The target was a CoA-binding domain-containing protein from Pezizomycotina.

Target sequence: METAIRTFFANPRFAVVGASSDTAKYGYKVFAWYLSHGLPVTGINPKTPTILEQQTVPGLDSLEAPSETSVSIITPPAITLKTVERAKELGIKVVWCQPGSENEEVLQFAKNNGITCIANGACVLVDGENGLKLAGRDWKL

Starting minibinder sequence: SRYTRRLKKRLERLEILLDALWELIEEYKRLAENSPEAAELLERAKDAFRRYMRRYQELERAYEEALEEEEAQ

Computed backbone of the complex, before any changes:
Amino acid sequence: METAIRTFFANPRFAVVGASSDTAKYGYKVFAWYLSHGLPVTGINPKTPTILEQQTVPGLDSLEAPSETSVSIITPPAITLKTVERAKELGIKVVWCQPGSENEEVLQFAKNNGITCIANGACVLVDGENGLKLAGRDWKL
Amino acid sequence: SRYTRRLKKRLERLEILLDALWELIEEYKRLAENSPEAAELLERAKDAFRRYMRRYQELERAYEEALEEEEAQ
């Protein structure tokens, strides 16, 4: 797990699949977490063009540098599977499935295709700062 | 329906709990620098947050599915 988290935070860019403008949703809180920690982050939402005054993109296909982007995912497992399948095609190498976003099919696909997948309850909201420390990144609050 | 209203009430309770845990985690982070007791409480609060976040996401999905079924009827 520590190696996977170190790999996740070694990339220069981040994306949040399932980013939301609804302040009650964890997709909002996760996106806000990246912003408040000064990490370059793209919100991915097919319907909402702006979240927290940042332009979003509708899908992974719109990322400028997918092979240098680590992706946090907050979606139902069936959607997560499609997301990770597309991530493989785009050269995305590491994903973080927020609690409830993965199932066995997701984990199996990532394993079979060489994608590093953080899962099993790990949550960027409470594990992300330790992860930044492990990767030697300073967020200074 | 009674089922969807029950799910929504559970979601609302989990939202309140998660918000309270978040505030507690932020407070314990400050205290943990100089208190082994606060550091232990911080880790327990993080564990609870992870578990309730998973439950929240699963329940939110069940709620959305239930709403879709009602619209199809």
């Amino acid at each position: 797990m520590e190696t996977a988290i170190r790999t996740f935070f070694a990339n220069p860019r981040f994306a949040v699949v399932g980013a939301s403008s609804d302040t009650a949703k964890y997709g909002y809180k996760v996106f806000a977490w990246y912003l408040s920690h000064g990490l370059p982050v793209t919100g991915i939402n097919p319907k909402t063009p702006t979240i927290l005054e940042q332009q979003t993109v509708p899908g992974l296909d719109s990322l400028e540098a997918p092979s240098e982007t680590s992706v946090s995912i907050i979606t139902p497992p069936a959607i997560t599977l499609k997301t990770v399948e597309r991530a493989k095609e785009l050269g995305i190498k590491v994903v973080w499935c927020q609690p409830g976003s993965e199932n066995e099919e997701v984990l199996q696909f990532a394993k079979n295709n060489g994608i590093t997948c953080i899962a099993n309850g790990a949550c960027v909201l409470v594990d992300g700062e330790n992860g930044l420390k492990l990767a030697g990144r300073d967020w200074k609050l | 329906s009674r089922y969807t209203r029950r799910l929504k009430k559970r979601l609302e309770r989990l939202e309140i709990l998660l918000d309270a845990l978040w505030e507690l985690i932020e407070e314990y982070k400050r205290l943990a620098e100089n208190s082994p007791e606060a550091a232990e409480l911080l880790e327990r609060a993080k564990d609870a947050f992870r578990r309730y976040m998973r439950r929240y996401q699963e329940l939110e999905r069940a709620y959305e599915e239930a709403l879709e079924e009602e619209e199809a009827q």

All structures and effects on binding described here were computed, and none has been tested by experiment.

## Step 1: E60W

Following E60W, predicted affinity was maintained relative to the starting design, which was kept. E60, on the binder's second helix, had formed a salt bridge with target K25. Tryptophan gave up that charge pair but lay against both K25 and A24, while binder Y56 exchanged its contact with target Y26 for a hydrogen bond to the A24 backbone. The salt bridge appeared to be replaceable.

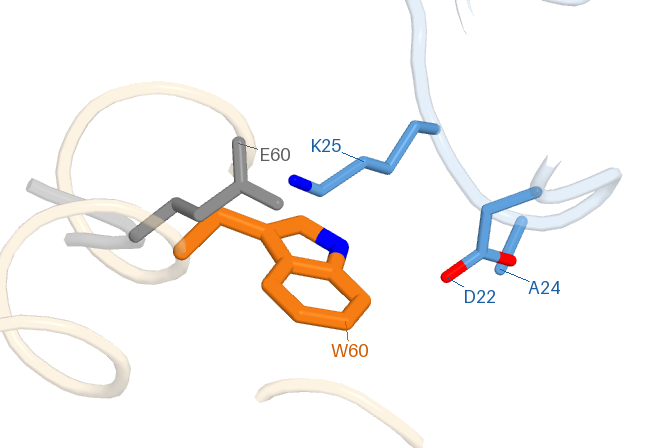
E60W beside target D22, A24 and K25, with the old side chain in gray, the new one in orange and target residues in blue. Each close-up shows one of several predicted models, with close polar atoms joined by dashes; the text follows the consensus of the predictions, so the two can differ.

## Step 2: Y56H and R61I

With Y56H and R61I, modelled binding held, and neither edit was adopted. Histidine rested against target Y26 as tyrosine had. Isoleucine preserved the contact with target P76 but lost the arginine's hydrogen bond to the G100 backbone. Binder Q57 may have compensated by meeting G100 and bonding to the backbone of target T75.

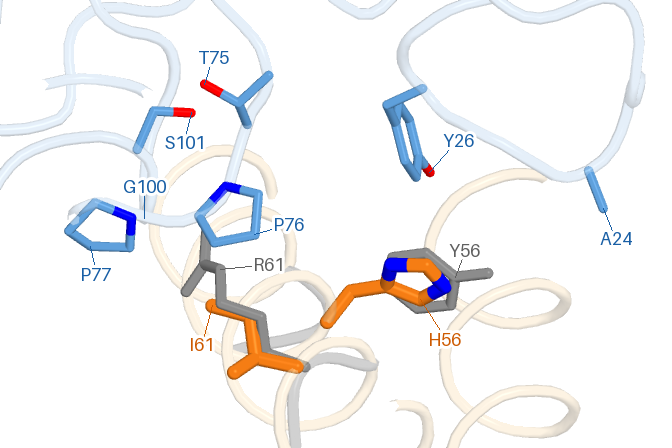
Y56H and R61I, with target residues including Y26, T75, P76 and G100.

## Step 3: R50F and Q57M

Given R50F and Q57M, binding was expected to be greatly diminished, and the pair was discarded. R50, in the second helix, had lain across target G121 and V126 and paired with D127. Phenylalanine reached target P99, N120, G121 and A122 but offered the aspartate no charge. M57 settled against target Y26, which glutamine had only grazed, and binder K29 lost its salt bridge to target E129. Binder K46 took over the pairing with D127, apparently an inadequate substitute.

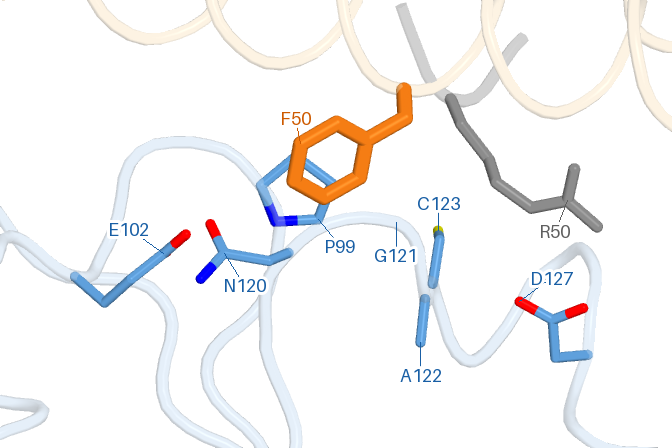
R50F, with target residues including P99, G121, A122 and D127.

## Step 4: R50N

Predicted affinity following R50N fell sharply against the best design so far, and the edit was rejected. The variant could not be placed reliably on the target. Asparagine is polar but short and neutral, so this single edit suggested that the site needed arginine's reach along target G121 and V126, its charge opposite D127, or both.

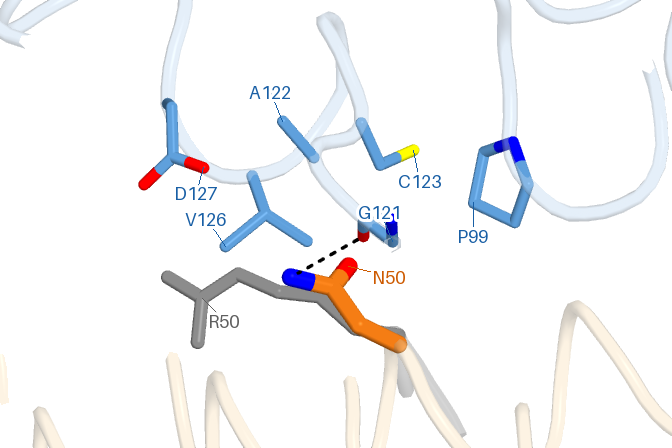
R50N, with target residues including G121, V126 and D127.

## Step 5: I25F and K46H

For I25F and K46H, computed binding worsened greatly, and both were dropped. Binder I25 had only brushed target V126, whereas K46 had rested on it and hydrogen-bonded to its backbone. No dependable bound arrangement emerged afterwards. Phenylalanine may have crowded the valine, or histidine may have fallen short of the backbone; the two effects could not be separated.

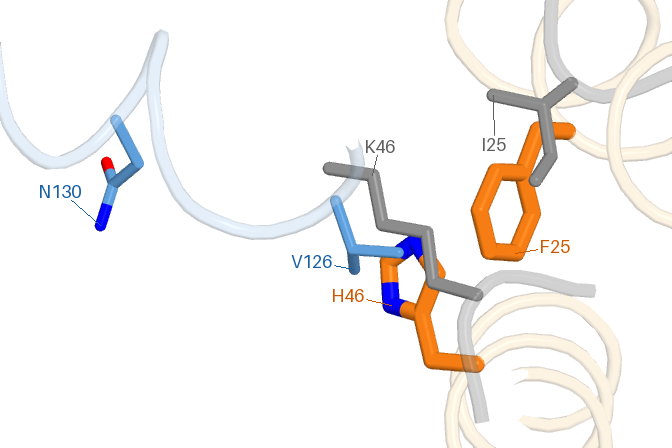
I25F and K46H near target V126 and N130.

## Step 6: F49N, Q57L and R61A

Given F49N, Q57L and R61A, much weaker binding was expected, and none was retained. Binder F49 had sat against target Y26, C123, L125 and V126, a largely nonpolar patch ill suited to a small amide. The binder shifted, leaving N49 only skimming target P99 and A61 scarcely reaching P76, although L57 met I74, T75 and P76. Loss of the aromatic ring was a plausible cause, though not isolated here.

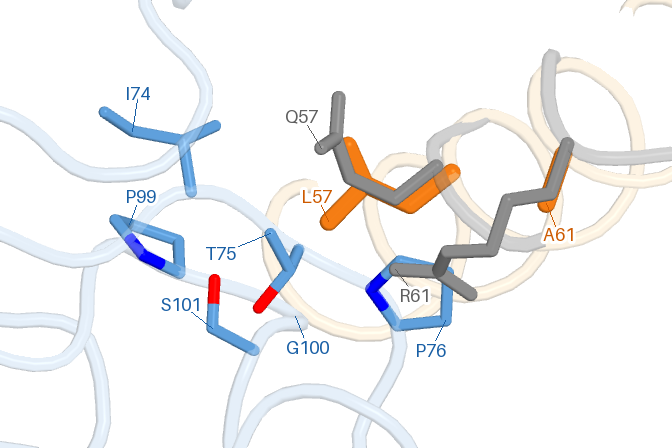
Q57L and R61A near target I74, T75 and P76, with the old binder superimposed on the new pose.

## Step 7: R50W, R54N and R61K

Following R50W, R54N and R61K, predicted affinity decreased steeply, and the starting design stood. The three arginines had supplied salt bridges to target D127 and E102 and a hydrogen bond to the G100 backbone, respectively. None of their replacements kept a stable contact, and the binder moved, separating its F49 from target L125. Together, these polar links probably helped hold the second helix in register.

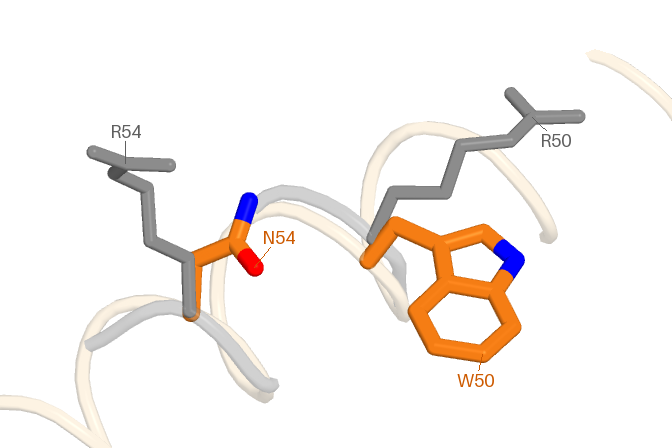
R50W and R54N, with the old binder superimposed on the new pose and no target residue near enough to draw.

## Step 8: L18N

With L18N, modelled binding improved, and the variant became the best design so far. L18, on the first helix, had leaned against target Y26; asparagine hydrogen-bonded to that residue instead, and binder E15 gained a contact with target A24. Tyrosine offers a hydroxyl as well as a ring, and a small polar partner seemed to suit it better from this position.

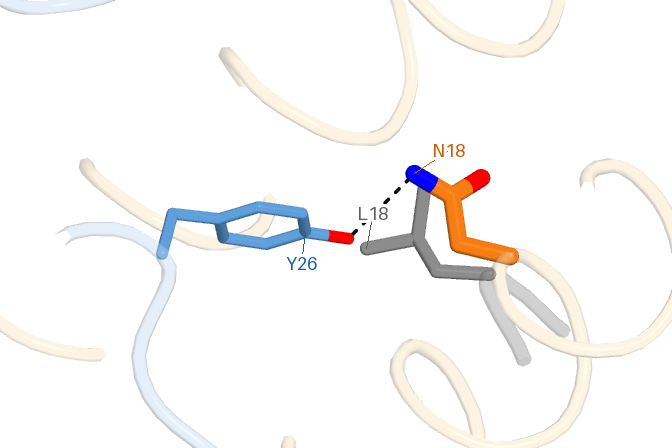
L18N beside target Y26.

## Step 9: F49L, Y56F and E64G

Given F49L, Y56F and E64G, binding was expected to fall far below that of the L18N design, and the edits were set aside. L49 retained target V126 but lost L125. F56 still met target Y26 but lacked the hydroxyl to bond with the A24 backbone, and G64 abandoned a salt bridge with target K25. Each edit removed an interaction, and glycine may also have loosened the helix.

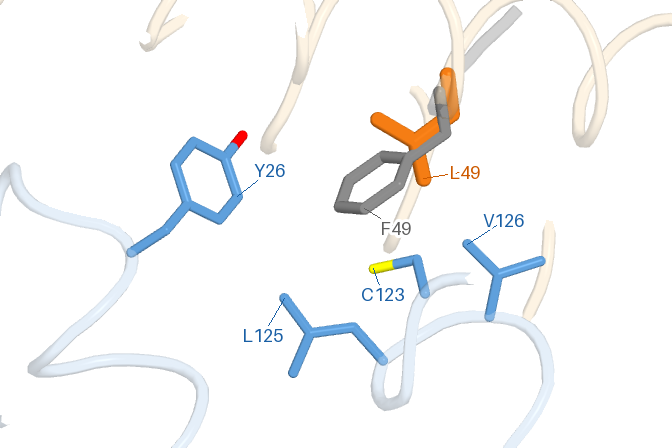
F49L among target Y26, C123, L125 and V126.

## Step 10: R54D and R61M

Predicted affinity following R54D and R61M dropped far below that of the best design so far, which stayed in place. R54 had paired with target E102. Aspartate kept the contact with target P99 and bonded to the G100 backbone, but put a negative charge where a positive one had complemented the glutamate. M61 stayed on target P76 without arginine's backbone hydrogen bond. Because a similar loss at 61 was tolerated in step 2, the charge reversal was the likelier cause.

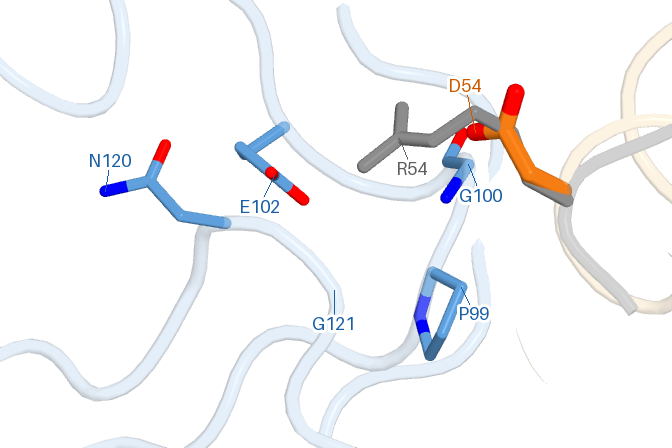
R54D, with target residues including P99, G100 and E102.

## Step 11: F49W and R50A

For F49W and R50A, computed binding worsened severely, and neither was kept. The larger ring at 49 contacted target Y26 and C123 in place of L125 and V126. A50 touched target P99 and G121 but could not pair with D127, and binder N18 lost its hydrogen bond to Y26. Since replacing R50 alone had already been costly, tryptophan's own effect remained uncertain.

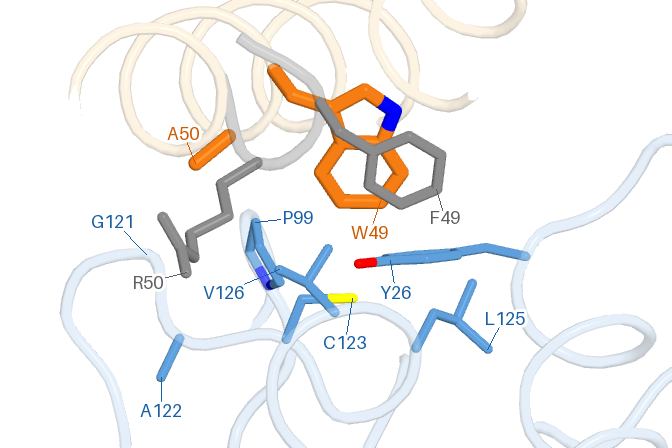
F49W and R50A, with target residues including Y26, P99, G121 and C123.

## Step 12: W22F and M53F

Given W22F and M53F, improved binding was expected, and both joined L18N in the best design so far. F22 covered target L125 and V126 as tryptophan had. F53 kept the methionine's contacts with target Y26, Q98, P99 and C123 and added V30 and L125. The rigid ring may have filled this mostly nonpolar surface more completely, although neither edit was tested alone.

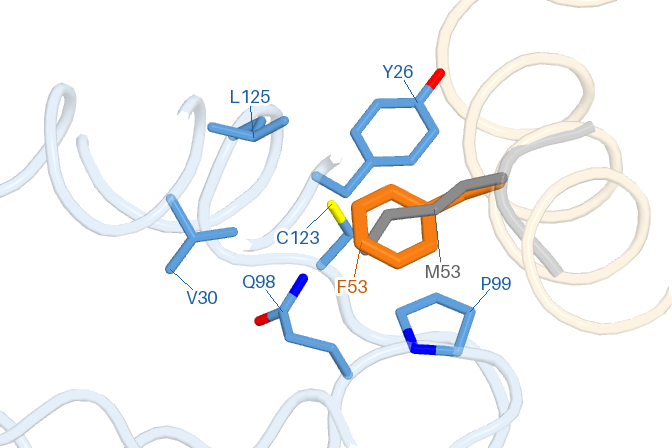
M53F among target Y26, V30, Q98, P99, C123 and L125.

## Step 13: I25V, E60R and R61D

Following I25V, E60R and R61D, predicted affinity increased over the best design so far, and all three were carried forward. V25 sat against target V126, which isoleucine had hardly reached. However, R60 replaced a salt bridge to target K25 with a close approach of like charges, and D61 kept target P76 while losing hydrogen bonds to the T75 and G100 backbones. Binder F53 also lost target V30. The contacts did not readily explain the gain.

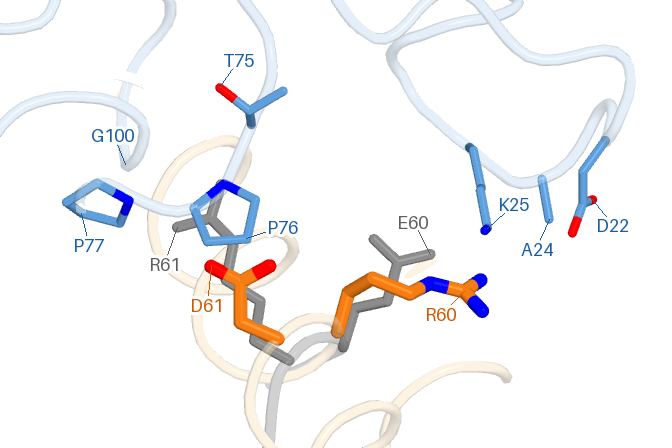
E60R and R61D, with target residues including K25, T75, P76 and G100.

## Step 14: F49I, R54I and D61F

With F49I, R54I and D61F, modelled binding became far worse, and the variant was discarded. I49 held only target V126, giving up Y26, C123 and L125. I54 remained on target P99 but lost G100 and the salt bridge to E102. F61 spread from target P76 onto T75, but added contact there seemed unable to offset the losses at 49 and 54.

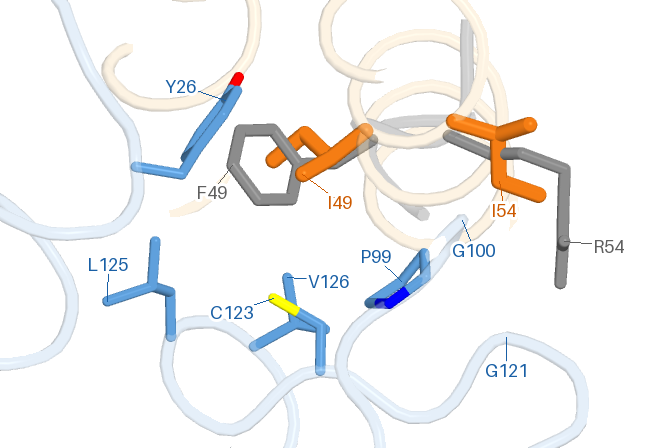
F49I and R54I, with target residues including Y26, P99, L125 and V126.

## Step 15: F49L, Q57F and E64D

Given F49L, Q57F and E64D, expected binding was much diminished, and the edits were not adopted. Previously, F49 had covered the nonpolar patch, Q57 had touched target Y26 and E64 had paired with target K25. The new complex was too uncertain for contacts to be assigned. A smaller side chain at 49, added bulk at 57 or a shorter acid at 64 could each have contributed.

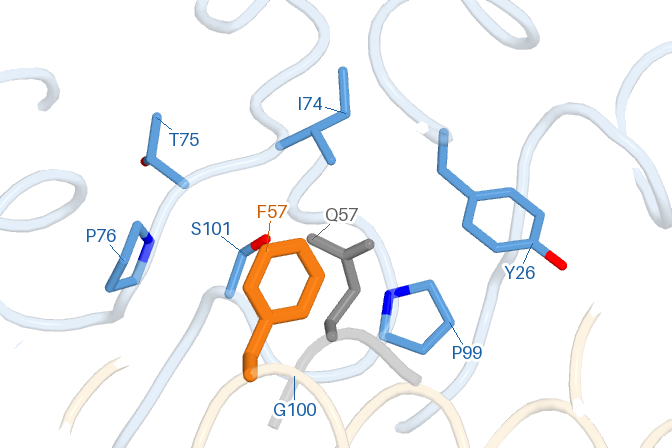
Q57F, with target residues including Y26, I74, P76 and P99.

## Step 16: F49L

Following F49L alone, predicted affinity decreased greatly, so phenylalanine was kept. Leucine touched target V126 but no longer Y26, C123 or L125. Binder F22 also lost its contact with V126, and K46 its hydrogen bond to that residue's backbone. Hydrophobicity was apparently insufficient without the breadth of the ring, and this edit could have accounted for much of the decline in steps 9 and 15.

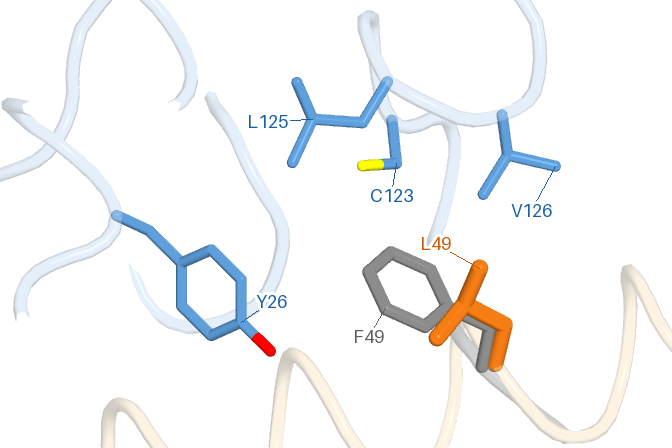
F49L beside target Y26, C123, L125 and V126.

## Step 17: L31R

For L31R, computed binding held, and the best design so far was unchanged. Neither leucine nor arginine at this first-helix position made a persistent contact with the target, which probably explained why so large a change in chemistry mattered so little.

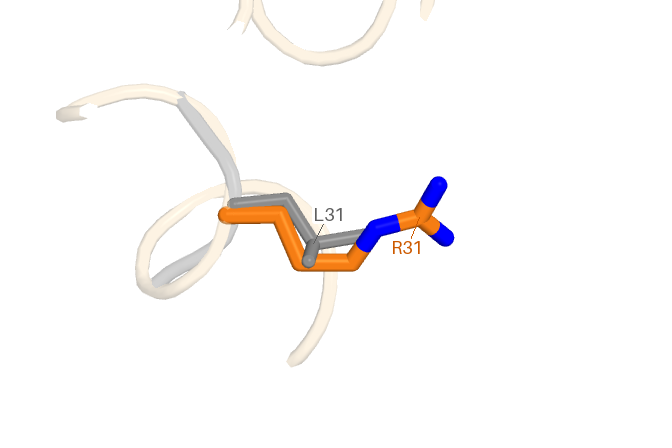
L31R, with no target residue near enough to draw.

## Step 18: E15Y, K46F and R54E

Given E15Y, K46F and R54E, far poorer binding was expected, and all three were rejected. E15 had touched target A24, K46 had bonded to the target V126 backbone and R54 had paired with target E102. The variant had no trustworthy placement. On chemical grounds, phenylalanine could not supply the lysine's hydrogen bond and glutamate would tend to repel E102, while the part played by Y15 was unclear.

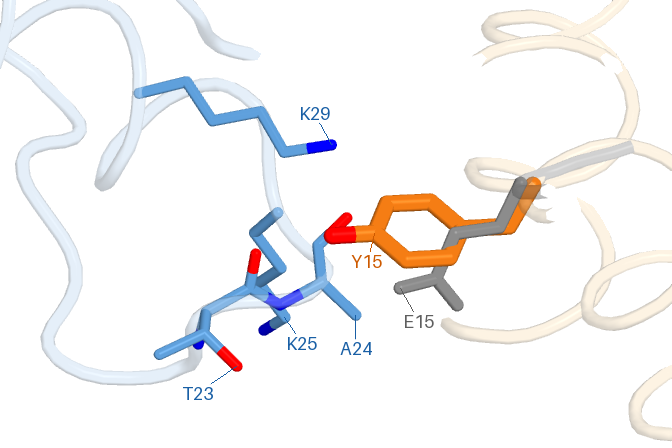
E15Y near target T23, A24, K25 and K29, with the variant superimposed on the earlier design's pose.

## Step 19: R50M

Predicted affinity following R50M fell far short of the best design so far, and arginine was retained. No reliable binding geometry replaced the contacts with target G121, V126 and D127. Methionine preserves much of arginine's length and flexibility, so the result pointed to the charged tip, and its salt bridge to D127, as the missing feature.

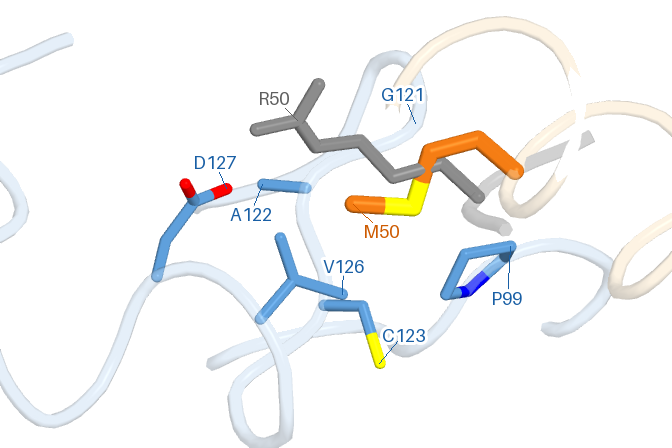
R50M, with target residues including G121, V126 and D127.

## The resulting design

The best design overall came from step 13 and carried L18N, W22F, I25V, M53F, E60R and R61D. It was predicted to bind far better than the starting design, with a confidently modelled interface.

Final sequence: SRYTRRLKKRLERLEILNDALFELVEEYKRLAENSPEAAELLERAKDAFRRYFRRYQELRDAYEEALEEEEAQ

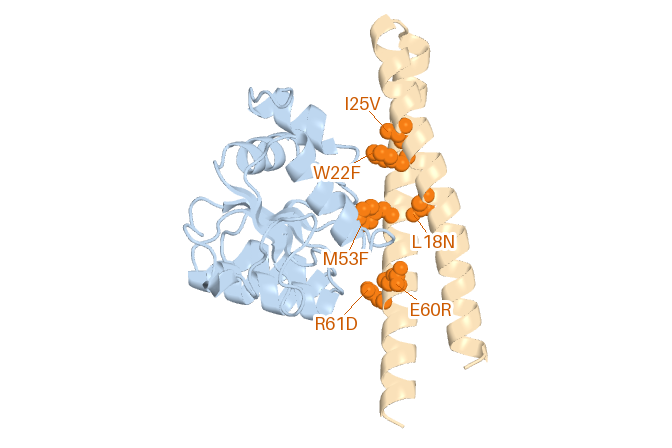
The final complex, with the target in pale blue, the binder in pale orange and side chains that differ from the start as orange spheres.

The predictions favored an aromatic center flanked by positive charges. The firmest evidence concerned binder F49, spanning target Y26, C123, L125 and V126, and binder R50, paired with target D127. Every variant that replaced either, including single edits, had far weaker predicted binding. Binder R54, opposite target E102, and K46, bonded to the target V126 backbone, also appeared worth preserving, although they were changed only alongside other residues.

Around this center, the predictions favored a small hydrogen-bonding side chain at binder position 18, facing target Y26. Phenylalanines at 22 and 53 were favored as a pair, and V25, R60 and D61 as a group. Binder positions 60 and 61 accepted varied chemistry, and 31 tolerated a charge. What the predictions argued against was an aliphatic or polar residue at 49, a neutral one at 50 and, less certainly, an acid at 54 or a ring at 46.